# Shaping a minibinder against a DUF2794 protein

A tyrosine projects from a helix beside a set of strands in the target, a DUF2794 domain-containing protein from Alphaproteobacteria. A 65-residue minibinder is modelled against this surface.

Target: MAENTHRITPPEPRIAFHKTELQPILDVYGRLVMAGKARDYAIGMHKDVAIFAIFRRHAENPTWRIEKQPHLANMQGQYVVYGQAGQVLRRGRELAQVLRVFDRSRFRVIE

Starting binder: SVLAVLDGRLYRAELVDMPDSSGRIGPEIKFRLISDNADPGIPSVPPFDAIEELAPLIEARRRAR

Structure prediction before any mutation:
């Protein structure tokens, strides 16, 4: 009875990064940690978006937030990186291209 | 909470509530860095496995609200 009750309350659809998406994101995160630009990270599975947030030392708010927004996949692109002030740093349809915003350590928000 | 190892670093995985880009508060799994050098005796667990271990807790938290 309890297991059937548990199954009849299916979770609302949640948007999550797939493992094949998470791996390149984690590679970027790892490089940022090696460079001293990141410490913690968070993964969110919300109704409309998937989130990977990157935090500096002692920060309560993310320095970067990587999101997947499937409703924009056929428009400006479903992948986006936000900066600390909530500004769009890069958006696109290909995750690898969007993640290039982290290349060469030319970020406006560092340390 | 759940321990995870990524690239030789030890993390504690915790459930938190955070806003998304739309301002909506939702559950997130935060991986808080504990140590730059994971103890070799601690099994290496990819973040994906830590997420799966936390998924029932996320579901239970959602139902409680």
């Amino acid at each position: 009875m309890a297991e059937n009750t548990h199954r009849i309350t299916p979770p609302e659809p949640r948007i999550a990064f797939h493992k094949t998406e998470l791996q390149p994101i984690l590679d970027v995160y790892g490089r940022l940690v090696m460079a001293g630009k990141a410490r913690d990270y968070a993964i969110g599975m919300h109704k409309d978006v998937a989130i990977f947030a990157i935090f500096r030392r002692h920060a309560e708010n993310p320095t970067w937030r990587i999101e997947k927004q499937p409703h924009l996949a056929n428009m400006q692109g479903q992948y986006v990186v936000y900066g600390q002030a909530g500004q769009v740093l890069r958006r696109g349809r290909e995750l690898a291209q969007v993640l290039r915003v982290f290349d060469r350590s030319r970020f406006r928000v560092i340390e | 909470s759940v321990l995870a190892v990524l690239d030789g670093r030890l993390y504690r995985a915790e459930l938190v509530d955070m806003p998304d880009s739309s301002g909506r508060i939702g559950p997130e799994i935060k991986f808080r860095l504990i140590s730059d050098n994971a103890d070799p005796g601690i099994p290496s667990v990819p973040p994906f496995d830590a997420i799966e271990e936390l998924a029932p807790l996320i579901e239970a938290r959602r139902r409680a609200r």

Every structure here, and every gain, loss or tie, is a computational estimate rather than a measurement. All changes are in the binder, and each mutant is built on and compared with the best design so far, initially the starting binder.

## Mutant 1

Problem: Are p.Arg9Tyr and p.Ser21Tyr together expected to enhance or reduce affinity?

Solution: They are expected to reduce it greatly. Originally, Arg9 on strand 2 lies against target Val33, and loop residue Ser21 hydrogen-bonds to target Glu67. The mutant yields no reliable pose, so neither tyrosine can be singled out.

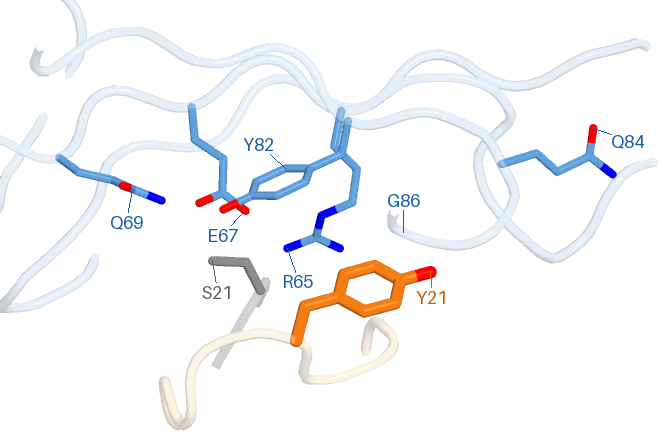
Position 21 in p.Ser21Tyr (old side chain gray, new orange), with target residues including Glu67 and Tyr82 in blue. Each close-up shows one of several predicted models, with close polar atoms joined by dashes; the text follows the consensus of the predictions, so the two can differ.

## Mutant 2

Problem: Is the mutant with p.Arg9Trp and p.Met18Trp predicted to be an improvement?

Solution: No, a large step backward. On strand 2, Trp9 keeps target Val33 and adds target Tyr29, while Trp18 retains methionine's contacts with target Phe55 and Pro62. However, the binder shifts and Ser21 loses its bonds to target Glu67, perhaps to accommodate the bulk.

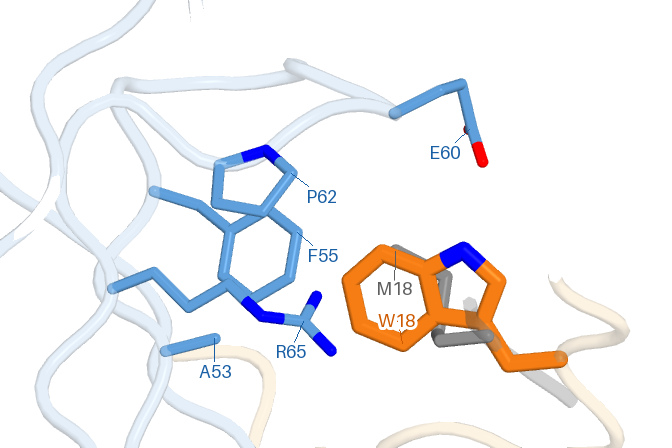
p.Met18Trp beside target Phe55 and Pro62.

## Mutant 3

Problem: Would p.Ile25Pro and p.Glu28Gln alter predicted binding?

Solution: Yes, they strengthen it, and both carry forward. On strand 3, position 25 has no lasting target contact either way, and Gln28 meets target Ile43 and Gly44 as glutamate does. The contacts offer no explanation, though proline may stiffen the backbone and a neutral amide may sit more comfortably there.

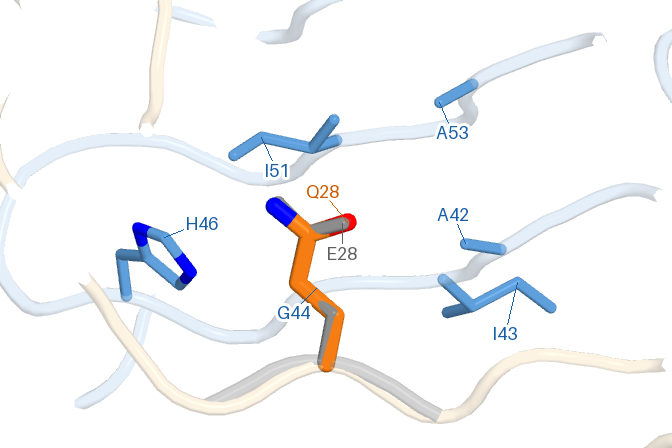
p.Glu28Gln near target Ile43, Gly44 and His46.

## Mutant 4

Problem: What does p.Tyr11Phe do to the modelled interaction?

Solution: It loosens it greatly. The strand 2 ring still rests against target Tyr29 and Tyr41, but the hydrogen bond to Tyr29 disappears and the binder moves. Since only a hydroxyl is removed, that bond probably helps position the binder.

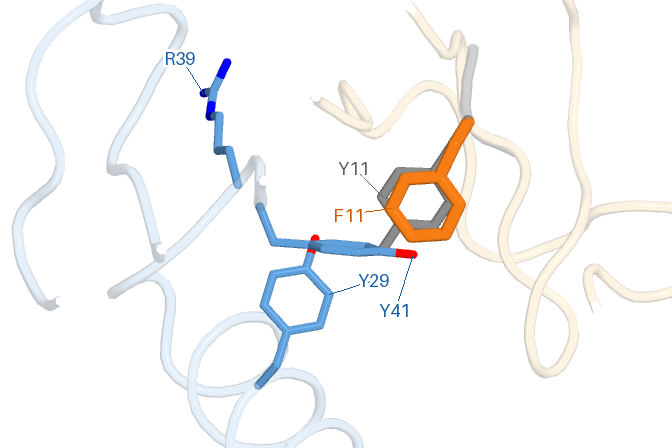
p.Tyr11Phe with target Tyr29, Arg39 and Tyr41.

## Mutant 5

Problem: Should p.Ser21Glu with p.Ile29Leu raise or lower predicted affinity?

Solution: It falls sharply. The pose moves, loop position 21 loses target Glu67 and Tyr82, and position 29 on strand 3 loses its backbone hydrogen bond with target Ile43. Repulsion between glutamates could contribute, as could losing isoleucine's strand-favoring branched shape.

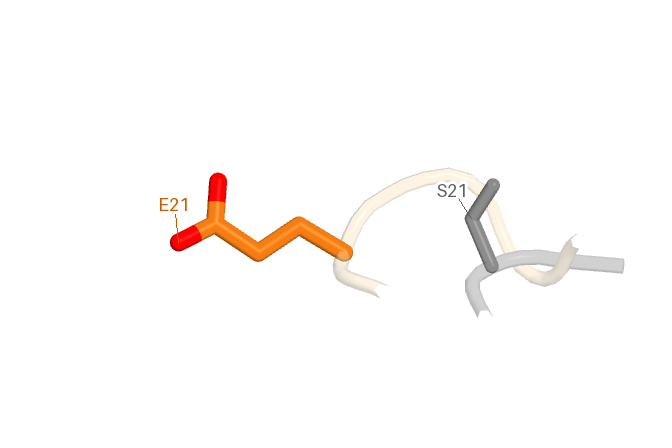
p.Ser21Glu, with the old binder laid onto the new pose and no target residue close enough to draw.

## Mutant 6

Problem: Are p.Arg9Gln and p.Ile51Asn predicted to improve on the best design so far?

Solution: No, they are a major setback. Gln9 only grazes target Val33. On the binder's helix, Ile51 packs against target Ile43 and Met45, whereas Asn51 merely brushes them, and the pose shifts. A polar amide plausibly suits this greasy patch poorly, although the changes are not separated.

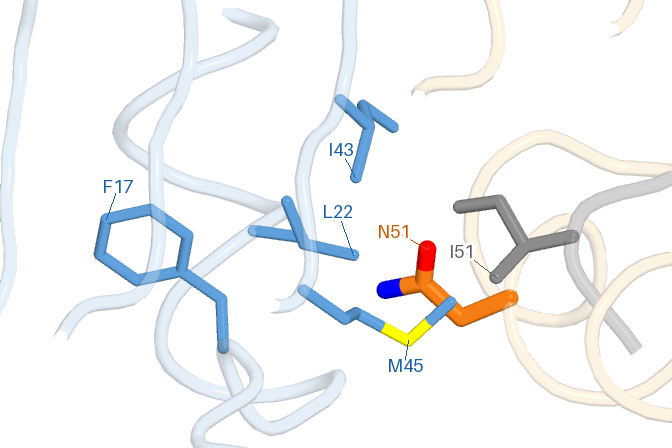
p.Ile51Asn facing target Phe17, Leu22, Ile43 and Met45.

## Mutant 7

Problem: Would p.Ala4Ser make the binder hold the target any differently?

Solution: Yes, more strongly in the prediction, and it is kept. Neither residue at this strand 1 position makes steady target contact, and Ser21 even loses its backbone bond to target Glu67. The contacts leave the gain unexplained.

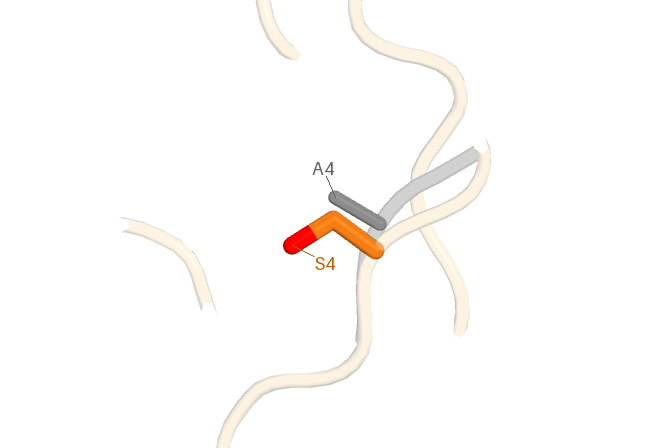
p.Ala4Ser, with no target residue near enough to show.

## Mutant 8

Problem: What do p.Phe31Met and p.Arg63Tyr do to the predicted interaction?

Solution: They loosen it severely, leaving no trustworthy pose. Phe31 on strand 3 pairs its backbone with target Tyr41 and packs against that residue and target Ile43, while helix residue Arg63 only skims the target. Losing the ring is the likelier cause, but is not tested alone.

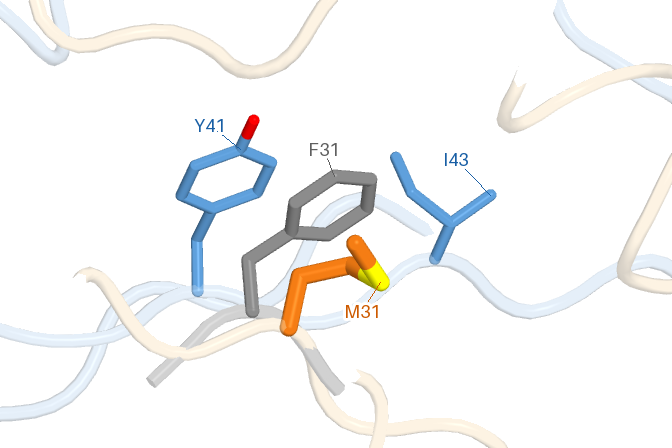
p.Phe31Met laid onto the earlier design's pose, beside target Tyr41 and Ile43.

## Mutant 9

Problem: Are p.Ile29Val and p.Asn37Asp expected to enhance or reduce affinity?

Solution: Neither, and they are not kept. Val29 gives up contact with target Met45 but preserves the backbone bond with target Ile43, perhaps because valine, like isoleucine and unlike leucine, branches next to the backbone. Loop position 37 has no steady target contact before or after.

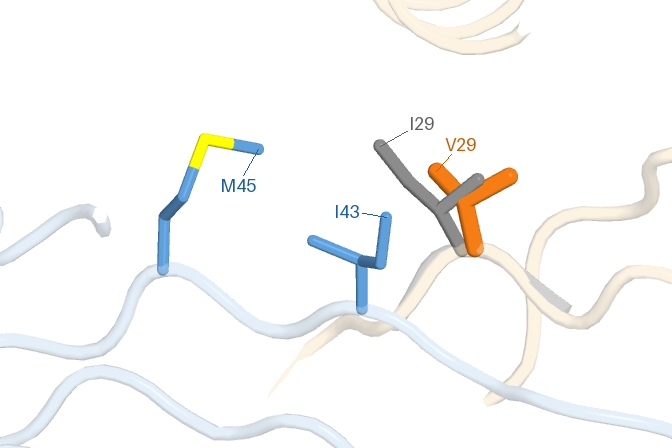
p.Ile29Val near target Ile43 and Met45.

## Mutant 10

Problem: Does the prediction count p.Tyr11Glu with p.Asp20Gln as an improvement?

Solution: No, as far worse. Glu11 loses tyrosine's hydrogen bond and its packing with target Tyr29 and Tyr41. Also on strand 2, Gln20 loses aspartate's faint contacts with target His46 and Ile51. The result fits a need for tyrosine at 11, though both changes may contribute.

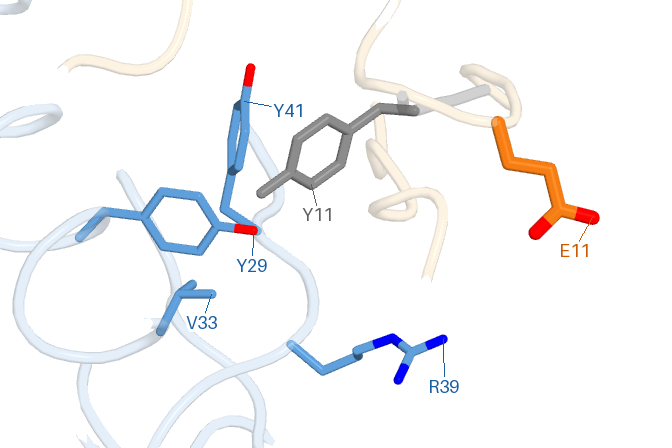
p.Tyr11Glu with target Tyr29, Val33, Arg39 and Tyr41.

## Mutant 11

Problem: Would p.Arg9Lys and p.Lys30Arg leave modelled binding any different?

Solution: Yes, much weaker, with no dependable pose. Beforehand, Arg9 touches target Val33, and Lys30 on strand 3 lies against target Asp40, Ala42 and Phe55. Both changes conserve charge, so shape probably matters at one position or both.

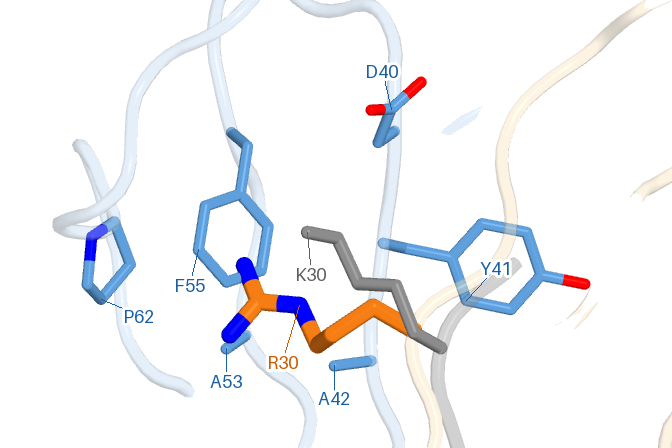
p.Lys30Arg laid onto the earlier design's pose, near target Asp40, Ala42 and Phe55.

## Mutant 12

Problem: What does p.Asn37Lys do to the predicted interaction?

Solution: Nothing notable, and the best design so far stands. Neither side chain on this loop steadily engages the target, which probably explains the tolerance.

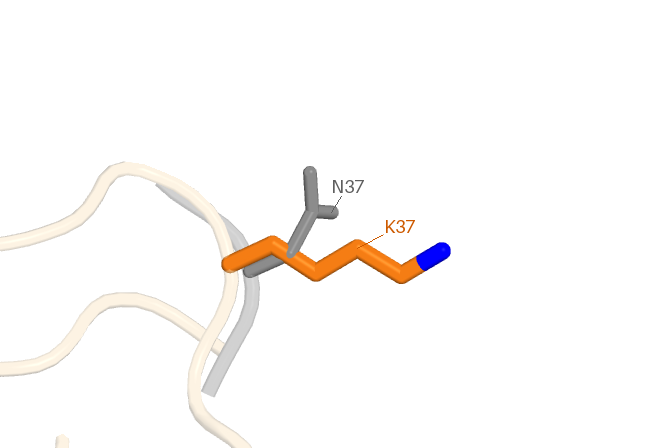
p.Asn37Lys, with no target residue within drawing range.

## Mutant 13

Problem: Is p.Lys30Asp expected to enhance or reduce affinity?

Solution: It is expected to reduce it greatly, and no credible pose emerges. Aspartate lacks lysine's long chain for packing on target Ala42 and Phe55, and would put negative charge beside target Asp40. Both effects may count.

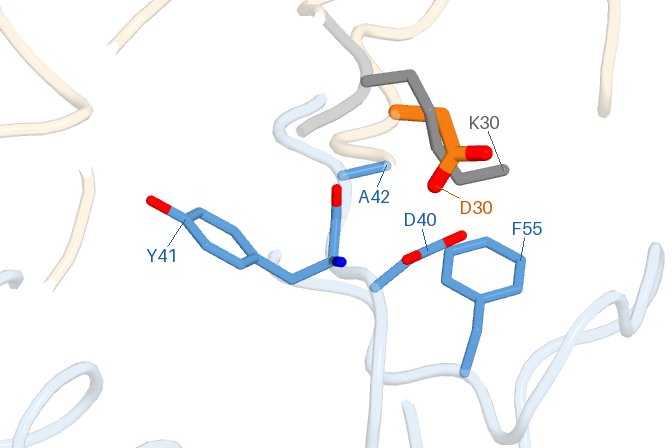
p.Lys30Asp laid onto the earlier design's pose, near target Asp40, Ala42 and Phe55.

## Mutant 14

Problem: Is the mutant with p.Gly26Ser and p.Asn37Lys predicted to be an improvement?

Solution: Yes, and both changes carry forward. Where glycine on strand 3 makes no steady contact, Ser26 hydrogen-bonds to target His46, which Gln28 now also touches. Lys37 still has no partner and is neutral alone, so serine probably supplies the gain.

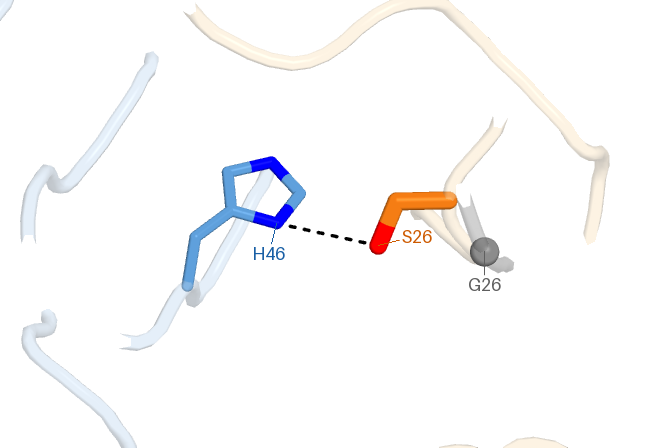
p.Gly26Ser beside target His46.

## Mutant 15

Problem: Would p.Ser26Arg and p.Leu33Met affect predicted binding?

Solution: Yes, they weaken it greatly. Arg26 trades the hydrogen bond to target His46 for packing there and a salt bridge with target Asp48. Further along strand 3, Met33 keeps leucine's contacts with target Arg39 and Asp40 and adds target Val33. Yet the binder shifts, and Asp20 and Gln28 lose target His46, suggesting that the additions cost the wider fit.

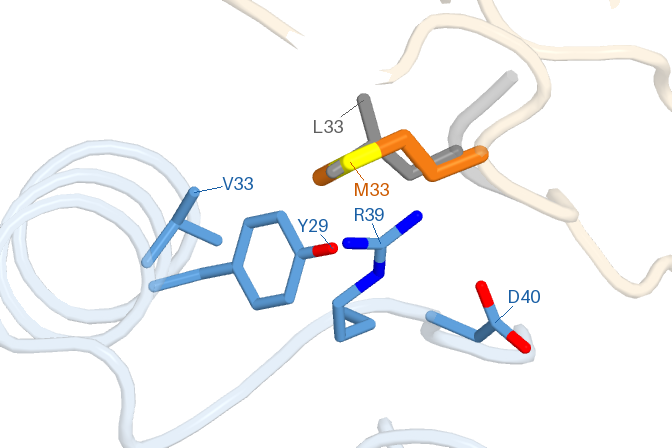
p.Leu33Met with target Tyr29, Val33, Arg39 and Asp40.

## Mutant 16

Problem: What do p.Leu6Pro and p.Ile58Val do to the modelled interaction?

Solution: They loosen it considerably. Pro6 loses leucine's packing against target Leu26 and Tyr29 and may distort strand 1. On the helix, Val58 loses only a glancing contact with target Met45, making proline the stronger suspect.

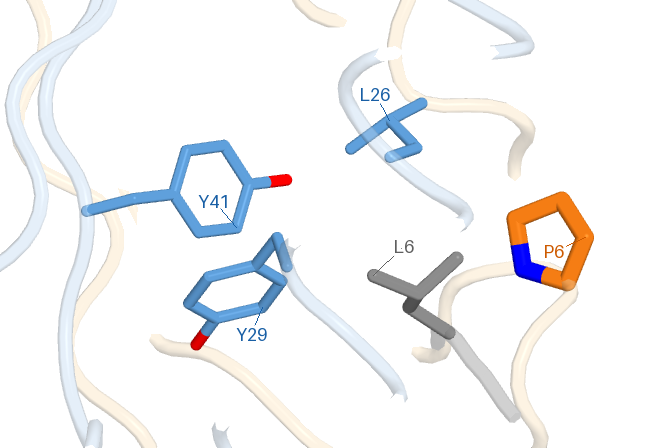
p.Leu6Pro near target Leu26, Tyr29 and Tyr41.

## The best design overall

Mutant 14 is the best, carrying p.Ala4Ser, p.Ile25Pro, p.Gly26Ser, p.Glu28Gln and p.Asn37Lys. It is predicted to bind far better than the starting binder, with a confidently modelled interface.

Final binder: SVLSVLDGRLYRAELVDMPDSSGRPSPQIKFRLISDKADPGIPSVPPFDAIEELAPLIEARRRAR

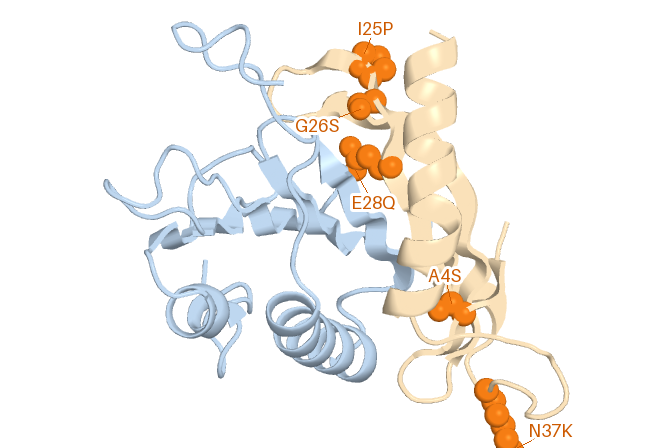
The final complex, with the target pale blue, the binder pale orange and side chains differing from the start as orange spheres.

## What this target wants

The predictions favor a binder strand whose backbone pairs with target Tyr41 and Ile43, with phenylalanine at binder position 31 and isoleucine or valine at 29. The clearest side-chain preferences are binder Tyr11, whose hydroxyl bonds to target Tyr29, and binder Lys30, lying across target Asp40 and Phe55. A small hydroxyl at binder position 26 suits target His46.

Evidence from paired changes also favors keeping binder Leu6 and Ile51 on their hydrophobic patches, and Arg9 against target Val33. Binder Ser4 and the Pro25 and Gln28 pair help for unclear reasons, while position 37 is tolerant.

The predictions argue against removing the hydroxyl at binder position 11 or placing an acid at 30 and, less certainly, against proline at 6, a polar residue at 51, or added bulk that gains a local contact while displacing the binder.